The target is an archaeal ArnR1-like winged helix-turn-helix domain-containing protein.

Target sequence: MNNPGLKTLLSILQQIKQKEPITFYQLSLMRSRAYGLVSRYLKFCLKNQLIEIHSQHKGRGPYPSKKYQLSPKGHQLINIFEEEKQ

Starting antibody Fv, numbered sequentially along each chain: VH: EVQLVESGGGLVKPGGSLRLSCAASGFTFSKSSMHWVRQTPEKRLEWVATIKKDGNSKYFPDSVKGRFTISRDNAKNSLYLQMNSLRAEDTAVYYCARFYLAIDDDDTNGKEVWGQGTTVTVSS VL: DIVMTQTPLSLSVTPGQPASISCKSSQRLDFLVILTLLNWYLQKPGQSPQLLIYYASNRFSGVPDRFSGSGSGTDFTLKISRVEAEDVGVYYCMQLSNYRYTFGGGTKVEIK

Predicted complex (target, then binder):
Amino acid sequence: MNNPGLKTLLSILQQIKQKEPITFYQLSLMRSRAYGLVSRYLKFCLKNQLIEIHSQHKGRGPYPSKKYQLSPKGHQLINIFEEEKQ
Amino acid sequence: EVQLVESGGGLVKPGGSLRLSCAASGFTFSKSSMHWVRQTPEKRLEWVATIKKDGNSKYFPDSVKGRFTISRDNAKNSLYLQMNSLRAEDTAVYYCARFYLAIDDDDTNGKEVWGQGTTVTVSS
Amino acid sequence: DIVMTQTPLSLSVTPGQPASISCKSSQRLDFLVILTLLNWYLQKPGQSPQLLIYYASNRFSGVPDRFSGSGSGTDFTLKISRVEAEDVGVYYCMQLSNYRYTFGGGTKVEIK
């Protein structure tokens, strides 16, 4: 993802803050099952050190489930823009 | 029309106190972080206080921390700066401001606004 | 705190000629590739500061296109392609990458 919308980015980071540590599927449910959008934004957030992996557990299925939380940088970004409507 | 109007400036002796007010109009004051910025006689700009929209998150530089208090009354669209233990170096024009924080093409955060300033002189 | 250093301290420009102002920060201001938290302001004589450029390179509403901002990381430049009489005043950069905002020392621009 090259140029994410700042409004959507902040909204996703705030949802992670509210529910951290959170999985991809949990976050996708909060975003009306927008799996593609959530996947792109999570990759961007990891690349830019806005979020970090809190834990990784093998759940019931064939794939490990990663849980994410905000990094210090992610908290700083939200704090800069906290006056925006949610 | 979006407007910020400062008041309460004046001459005060070192060690004294002064309360500045800022009246806001033309925008949703309760949803905006608000700031005080001062300009010294040497024309340097210095940020001196921030209060977030909830009225509880407040930030100050070390130069005024412990001496200045910021507050807001969202029902009255008003911002305040209480200045205690004033020093000669606090002499300045004090502006209240809302900073423009663009997020998208959508201008929901409004525009940058500065008041005209109120002058505080700290002198014997 | 992030120290902002502006050069030059003053600039005397022939009308119609370009002007260039430099602002350097003690820390990187490019918070993200898409977000550089550096603004430029002009304070005309007798007025309060007004926003010219936000996020290093975006002209604020109503600002003439002869004003442009550039730079990334720690080095930023404001350019005026053709200086006019109404451009006289003191120019400031400000960083907003944390809640401890800091300004450059200012650059006075005047017509010679």

All structures here are predicted, and every change in binding is a computational model's judgment of them rather than a measurement.

## Variant 1: VH K31->S

The starting design is the first template. Its VH K31, in CDR-H1, only grazes target E83. With serine there, the variant is expected to bind about as well. S31 brushes target E82 instead, which suggests that the lysine's charge contributes little despite the acidic neighbours. The template keeps K31.

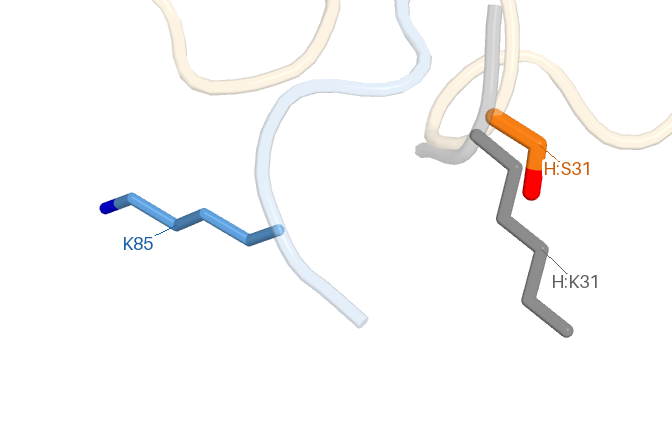
VH K31->S near target K85, with the old side chain in gray, the new one in orange and the target in blue. Each close-up shows one of several predicted models, with close polar atoms joined by dashes; the text follows the consensus of the predictions, so the two can differ.

## Variant 2: VH G110->D

This swap puts an acidic side chain on a CDR-H3 glycine that has no steady contact with the target. Predicted binding is essentially unchanged, so G110 stays. The aspartate finds no lasting partner either. Elsewhere, VH K52 gains a hydrogen bond to the backbone of target N79, without evident benefit.

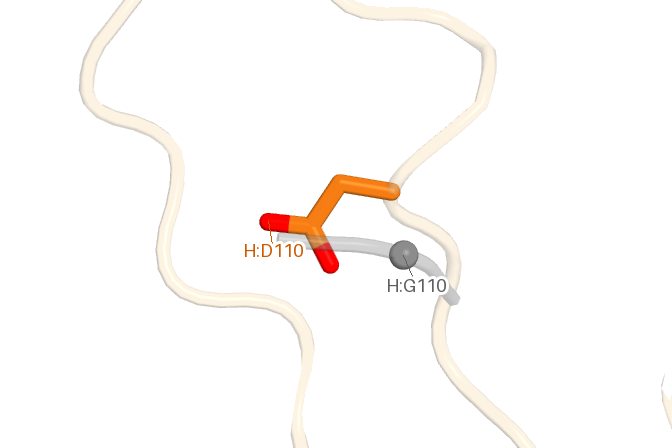
VH G110->D, with no target residue close enough to be drawn.

## Variant 3: VH L101->K

VH L101 in CDR-H3 rests against target F81, and lysine brings a charge to this nonpolar contact. The variant is expected to be neither a stronger nor a weaker binder, and is set aside. K101 lies against target I80 and F81 and hydrogen-bonds to the I80 backbone, its hydrocarbon stem probably standing in for leucine.

VH D106 also gains a salt bridge with target K85, VH T108 a backbone hydrogen bond with target Q86, and VL F31 a contact with target I80. Extra contacts need not mean stronger predicted binding.

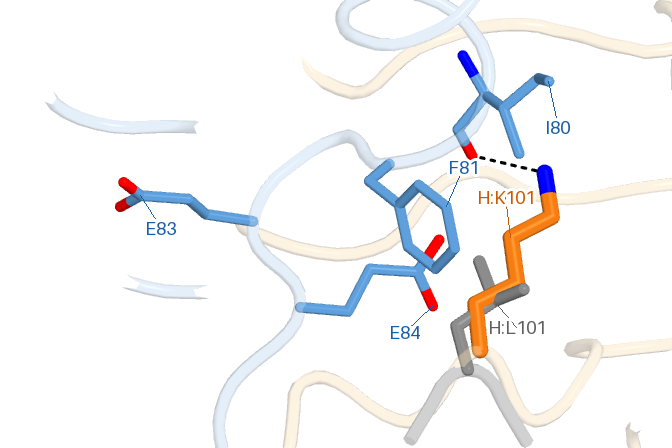
VH L101->K beside target I80, F81, E83 and E84.

## Variant 4: VL F31->I

In CDR-L1, VL F31 lies across target K73, Q76 and L77, and its backbone hydrogen-bonds to K73. Isoleucine leaves the expected binding about where it was, and the template keeps F31. I31 loses Q76 but preserves the hydrogen bond and the packing with K73 and L77, so a bulky aliphatic group appears to serve as well as a ring.

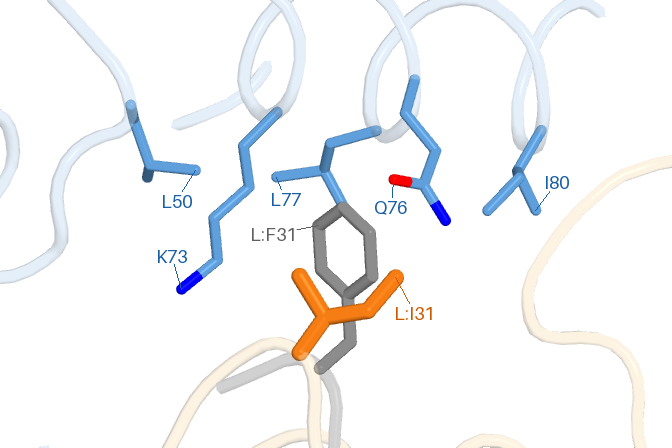
VL F31->I among target L50, K73, Q76, L77 and I80.

## Variant 5: VH S33->N

VH S33 in CDR-H1 hydrogen-bonds to target E82 and E83 and sits against E83. The asparagine variant is expected to be a comparable binder, and is not carried forward. N33 merely skims E83, the serine's hydrogen bonds disappear, and VL Y99 loses its bond to the target N79 backbone. These bonds may be worth little because water can satisfy the same groups.

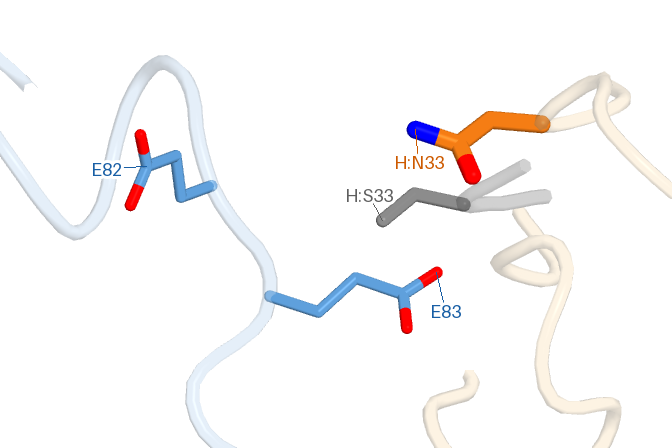
VH S33->N next to target E82 and E83.

## Variant 6: VL V33->P

VL V33 sits in CDR-L1 between residues that touch the target, yet makes no steady contact itself. With proline, the design is expected to be a far stronger binder, and it becomes the template.

P33 rests against target F44. Proline's ring offers a compact nonpolar surface that suits an aromatic neighbour, and it also restricts the backbone. The gain may come from both the new contact and a loop held in a shape that fits the target.

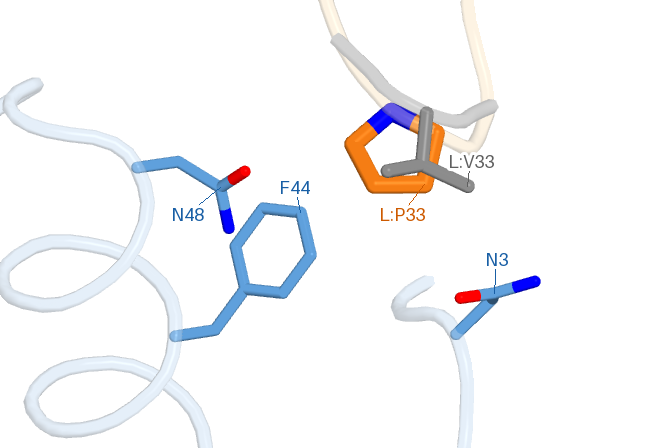
VL V33->P with target N3, F44 and N48.

## Variant 7: VH L101->F

On the template that now carries VL P33, phenylalanine replaces the CDR-H3 leucine that touches target F81. No real change in binding is predicted, and L101 stays. F101 reaches target I80 as well as F81. Leucine, lysine and phenylalanine all maintain the F81 contact, so this position seems to accept quite different ways of supplying nonpolar surface.

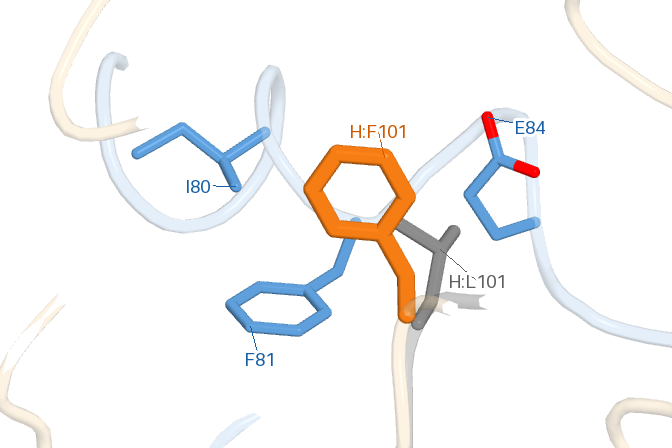
VH L101->F beside target I80, F81 and E84.

## Variant 8: VL L37->I

VL L37 in CDR-L1 makes only glancing contact with target I80. Isoleucine has the same size but branches closer to the backbone. This variant is expected to be a weaker binder, so the template keeps L37.

I37 packs more fully against I80, but the antibody shifts on the target. VH S33 trades its hydrogen bond from target E82 to E83, VH I103 reaches target L6, and VL Y99 meets target Q76 while losing its bond to the N79 backbone. The altered branching may disturb how CDR-L1 is seated.

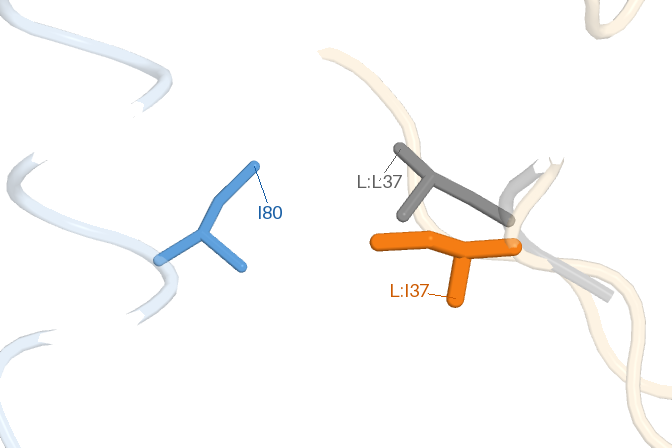
VL L37->I next to target I80.

## Variant 9: VL L32->N

VL L32 in CDR-L1 nestles against target N48 and L50. Asparagine is similar in size but polar. A far weaker binder is expected from this swap, and it is dropped. The model cannot place the variant reliably, so there are no new contacts to read. A plausible cause is the cost of stripping water from an amide to put it against a largely nonpolar patch.

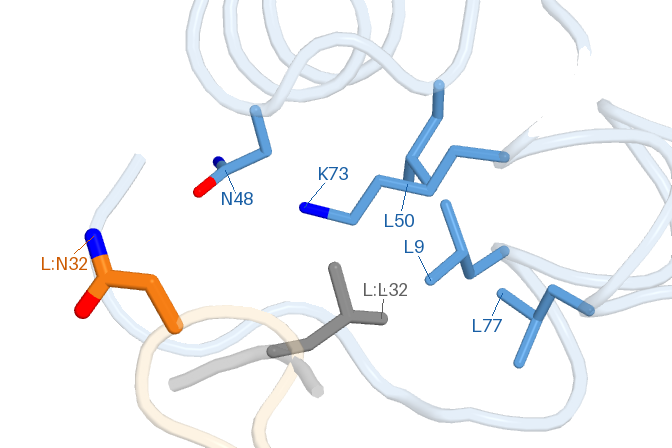
VL L32->N with target L9, N48, L50, K73 and L77.

## Variant 10: VL P33->L

Leucine, larger and more flexible, replaces the CDR-L1 proline that contacts target F44. The result is expected to be a much weaker binder, and P33 remains. No dependable binding arrangement emerges. Since valine and leucine are both nonpolar and both fall well short of proline, its compact shape or backbone restraint probably matters more than hydrophobicity alone.

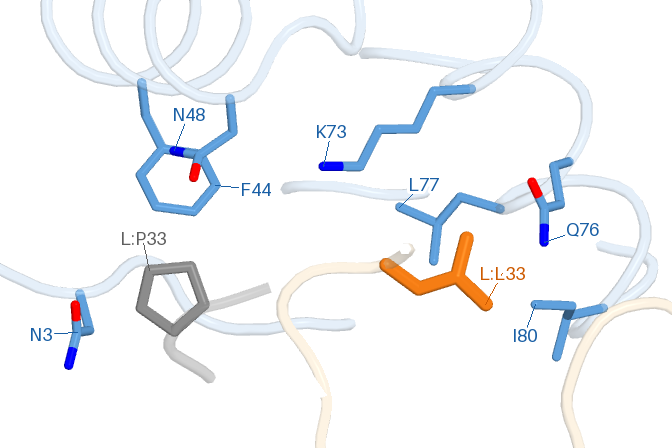
VL P33->L laid onto the template's pose, with target N3, F44, N48, K73, Q76, L77 and I80.

## Variant 11: VL L35->Y

VL L35 in CDR-L1 leans on target F81. With tyrosine in its place, the variant is expected to be a far weaker binder, and the template is unchanged.

Y35 contacts target L6 instead of F81, and the pose moves. VH K53 picks up target E83, VH I103 target L6 and VH D104 target G5, while VH S33 loses its hydrogen bond to target E82. The longer, rigid side chain probably cannot fit where leucine sits.

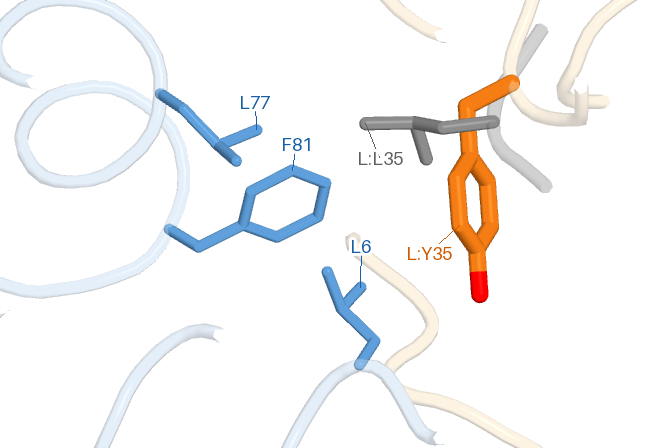
VL L35->Y among target L6, L77 and F81.

## Variant 12: VL L37->R

Arginine brings length and positive charge to the CDR-L1 position where leucine just brushes target I80. This is expected to make a much weaker binder, so L37 again stays. The prediction settles on no trustworthy pose, leaving no contacts to explain the loss. Taken with the isoleucine variant, it suggests that leucine's particular shape supports the loop, even though it hardly meets the target.

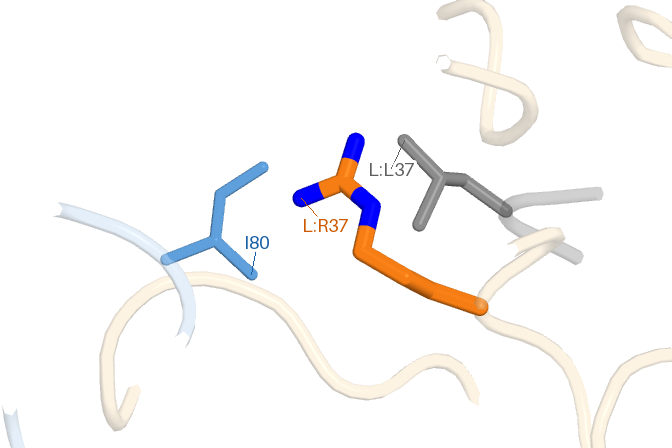
VL L37->R near target I80.

## Variant 13: VL F31->A

Alanine removes the CDR-L1 ring that covers target K73, Q76 and L77, at a residue whose backbone also bonds to K73. The variant is expected to be a weaker binder and is not kept.

A31 retains only a faint contact with K73, without the hydrogen bond. The pose shifts, VL L35 meets target L6, and VH S33 loses its bond to target E82. Because isoleucine is tolerated on the earlier template, the likely requirement is nonpolar bulk.

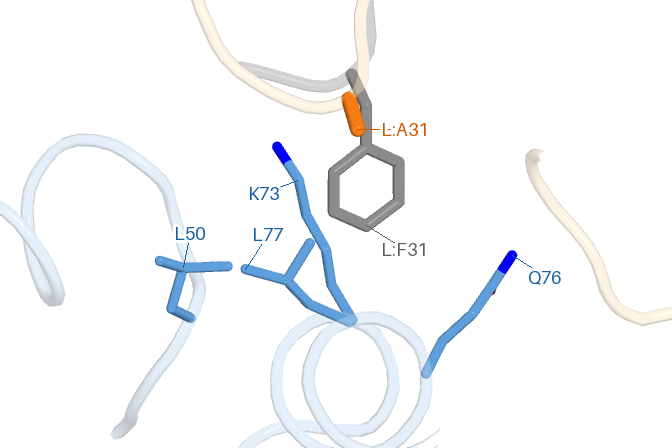
VL F31->A with target L50, K73, Q76 and L77.

## Variant 14: VH S33->N

This CDR-H1 swap returns on the template containing VL P33, where VH S33 hydrogen-bonds only to target E82. Expected binding is again about level, and serine stays. N33 grazes E82 without bonding to it, and VH I103 gains contact with target L6. In both backgrounds, the serine's hydrogen bonding appears dispensable.

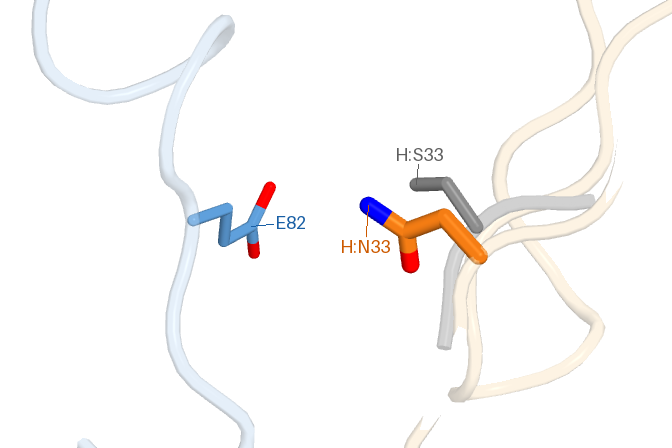
VH S33->N next to target E82.

## Variant 15: VL I34->F

VL I34 in CDR-L1 touches N3 and P4 near the target's N-terminus. The phenylalanine variant is expected to be a stronger binder, and it becomes the template.

F34 keeps those contacts and extends to target L6 and F44. In CDR-H3, VH I103 gains target L6, while VH D104 settles against target G5 and hydrogen-bonds to the L6 backbone. The flat ring probably fills nonpolar space that isoleucine cannot reach, and may steady the target's N-terminal segment against CDR-H3.

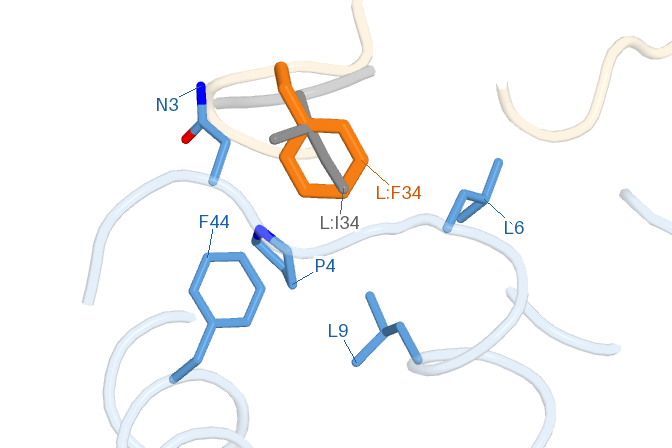
VL I34->F among target N3, P4, L6, L9 and F44.

## Variant 16: VL F34->W

Tryptophan enlarges the CDR-L1 ring that now contacts target N3, P4, L6 and F44. A weaker binder is expected, so F34 is retained. W34 still touches N3, P4 and F44 but loses L6, and VL L32 parts from target L77. The site seems to have a preferred size, which isoleucine underfills and tryptophan exceeds.

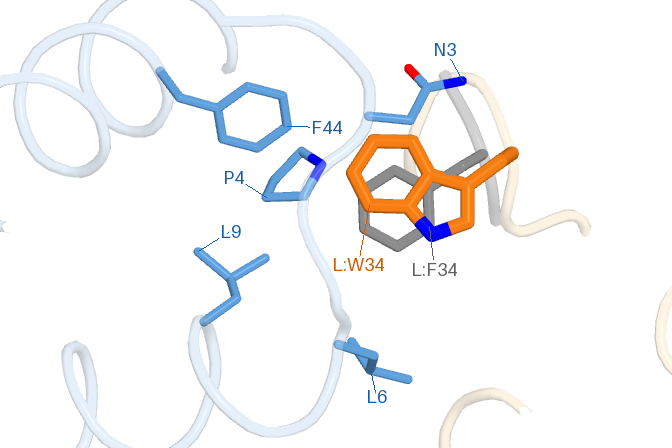
VL F34->W among target N3, P4, L6, L9 and F44.

## The final design and what the target wants

The best design is variant 15, which carries VL V33->P and VL I34->F. It is expected to be a far stronger binder than the starting design, although its predicted interface is only moderately confident.

Final sequence: VH: EVQLVESGGGLVKPGGSLRLSCAASGFTFSKSSMHWVRQTPEKRLEWVATIKKDGNSKYFPDSVKGRFTISRDNAKNSLYLQMNSLRAEDTAVYYCARFYLAIDDDDTNGKEVWGQGTTVTVSS VL: DIVMTQTPLSLSVTPGQPASISCKSSQRLDFLPFLTLLNWYLQKPGQSPQLLIYYASNRFSGVPDRFSGSGSGTDFTLKISRVEAEDVGVYYCMQLSNYRYTFGGGTKVEIK

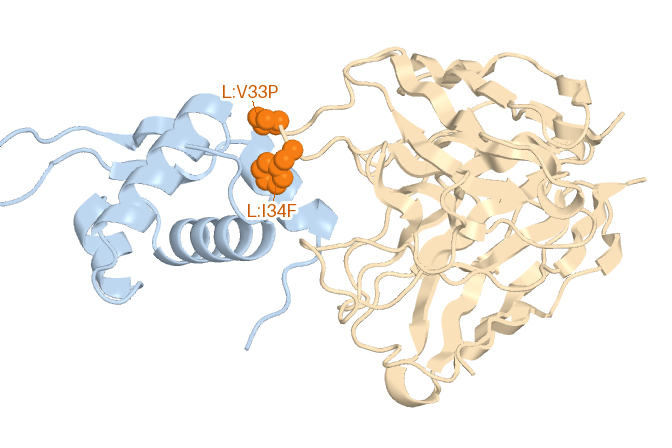
The whole final complex, with the target in pale blue, the binder in pale orange and the side chains changed by VL V33->P and VL I34->F as orange spheres.

The predictions favor a closely fitted, nonpolar CDR-L1 against the target's helices. VL position 31 needs bulk, from phenylalanine or isoleucine, against target K73 and L77. Leucine suits VL 32, beside target F44, N48, L50 and L77. Proline is preferred at VL 33, against target F44 and N48, and phenylalanine at VL 34, spanning target N3, P4, L6 and F44. Leucine is favored both at VL 35, on target F81, and at VL 37.

Around this loop, VH L101, VH I103 and VL Y55 also meet target F81, while VH K52, K53 and D104 and VL S97 and Y99 supply polar contacts. Of these, only VH 101 is varied, and it accepts lysine or phenylalanine. The swaps at VH 31, 33 and 110 likewise make little predicted difference.

The changes the predictions disfavor all lie in CDR-L1: shrinking VL 31 to alanine, making VL 32 polar, giving up the proline at VL 33, placing oversized rings at VL 34 or 35, and altering the branching or charge at VL 37.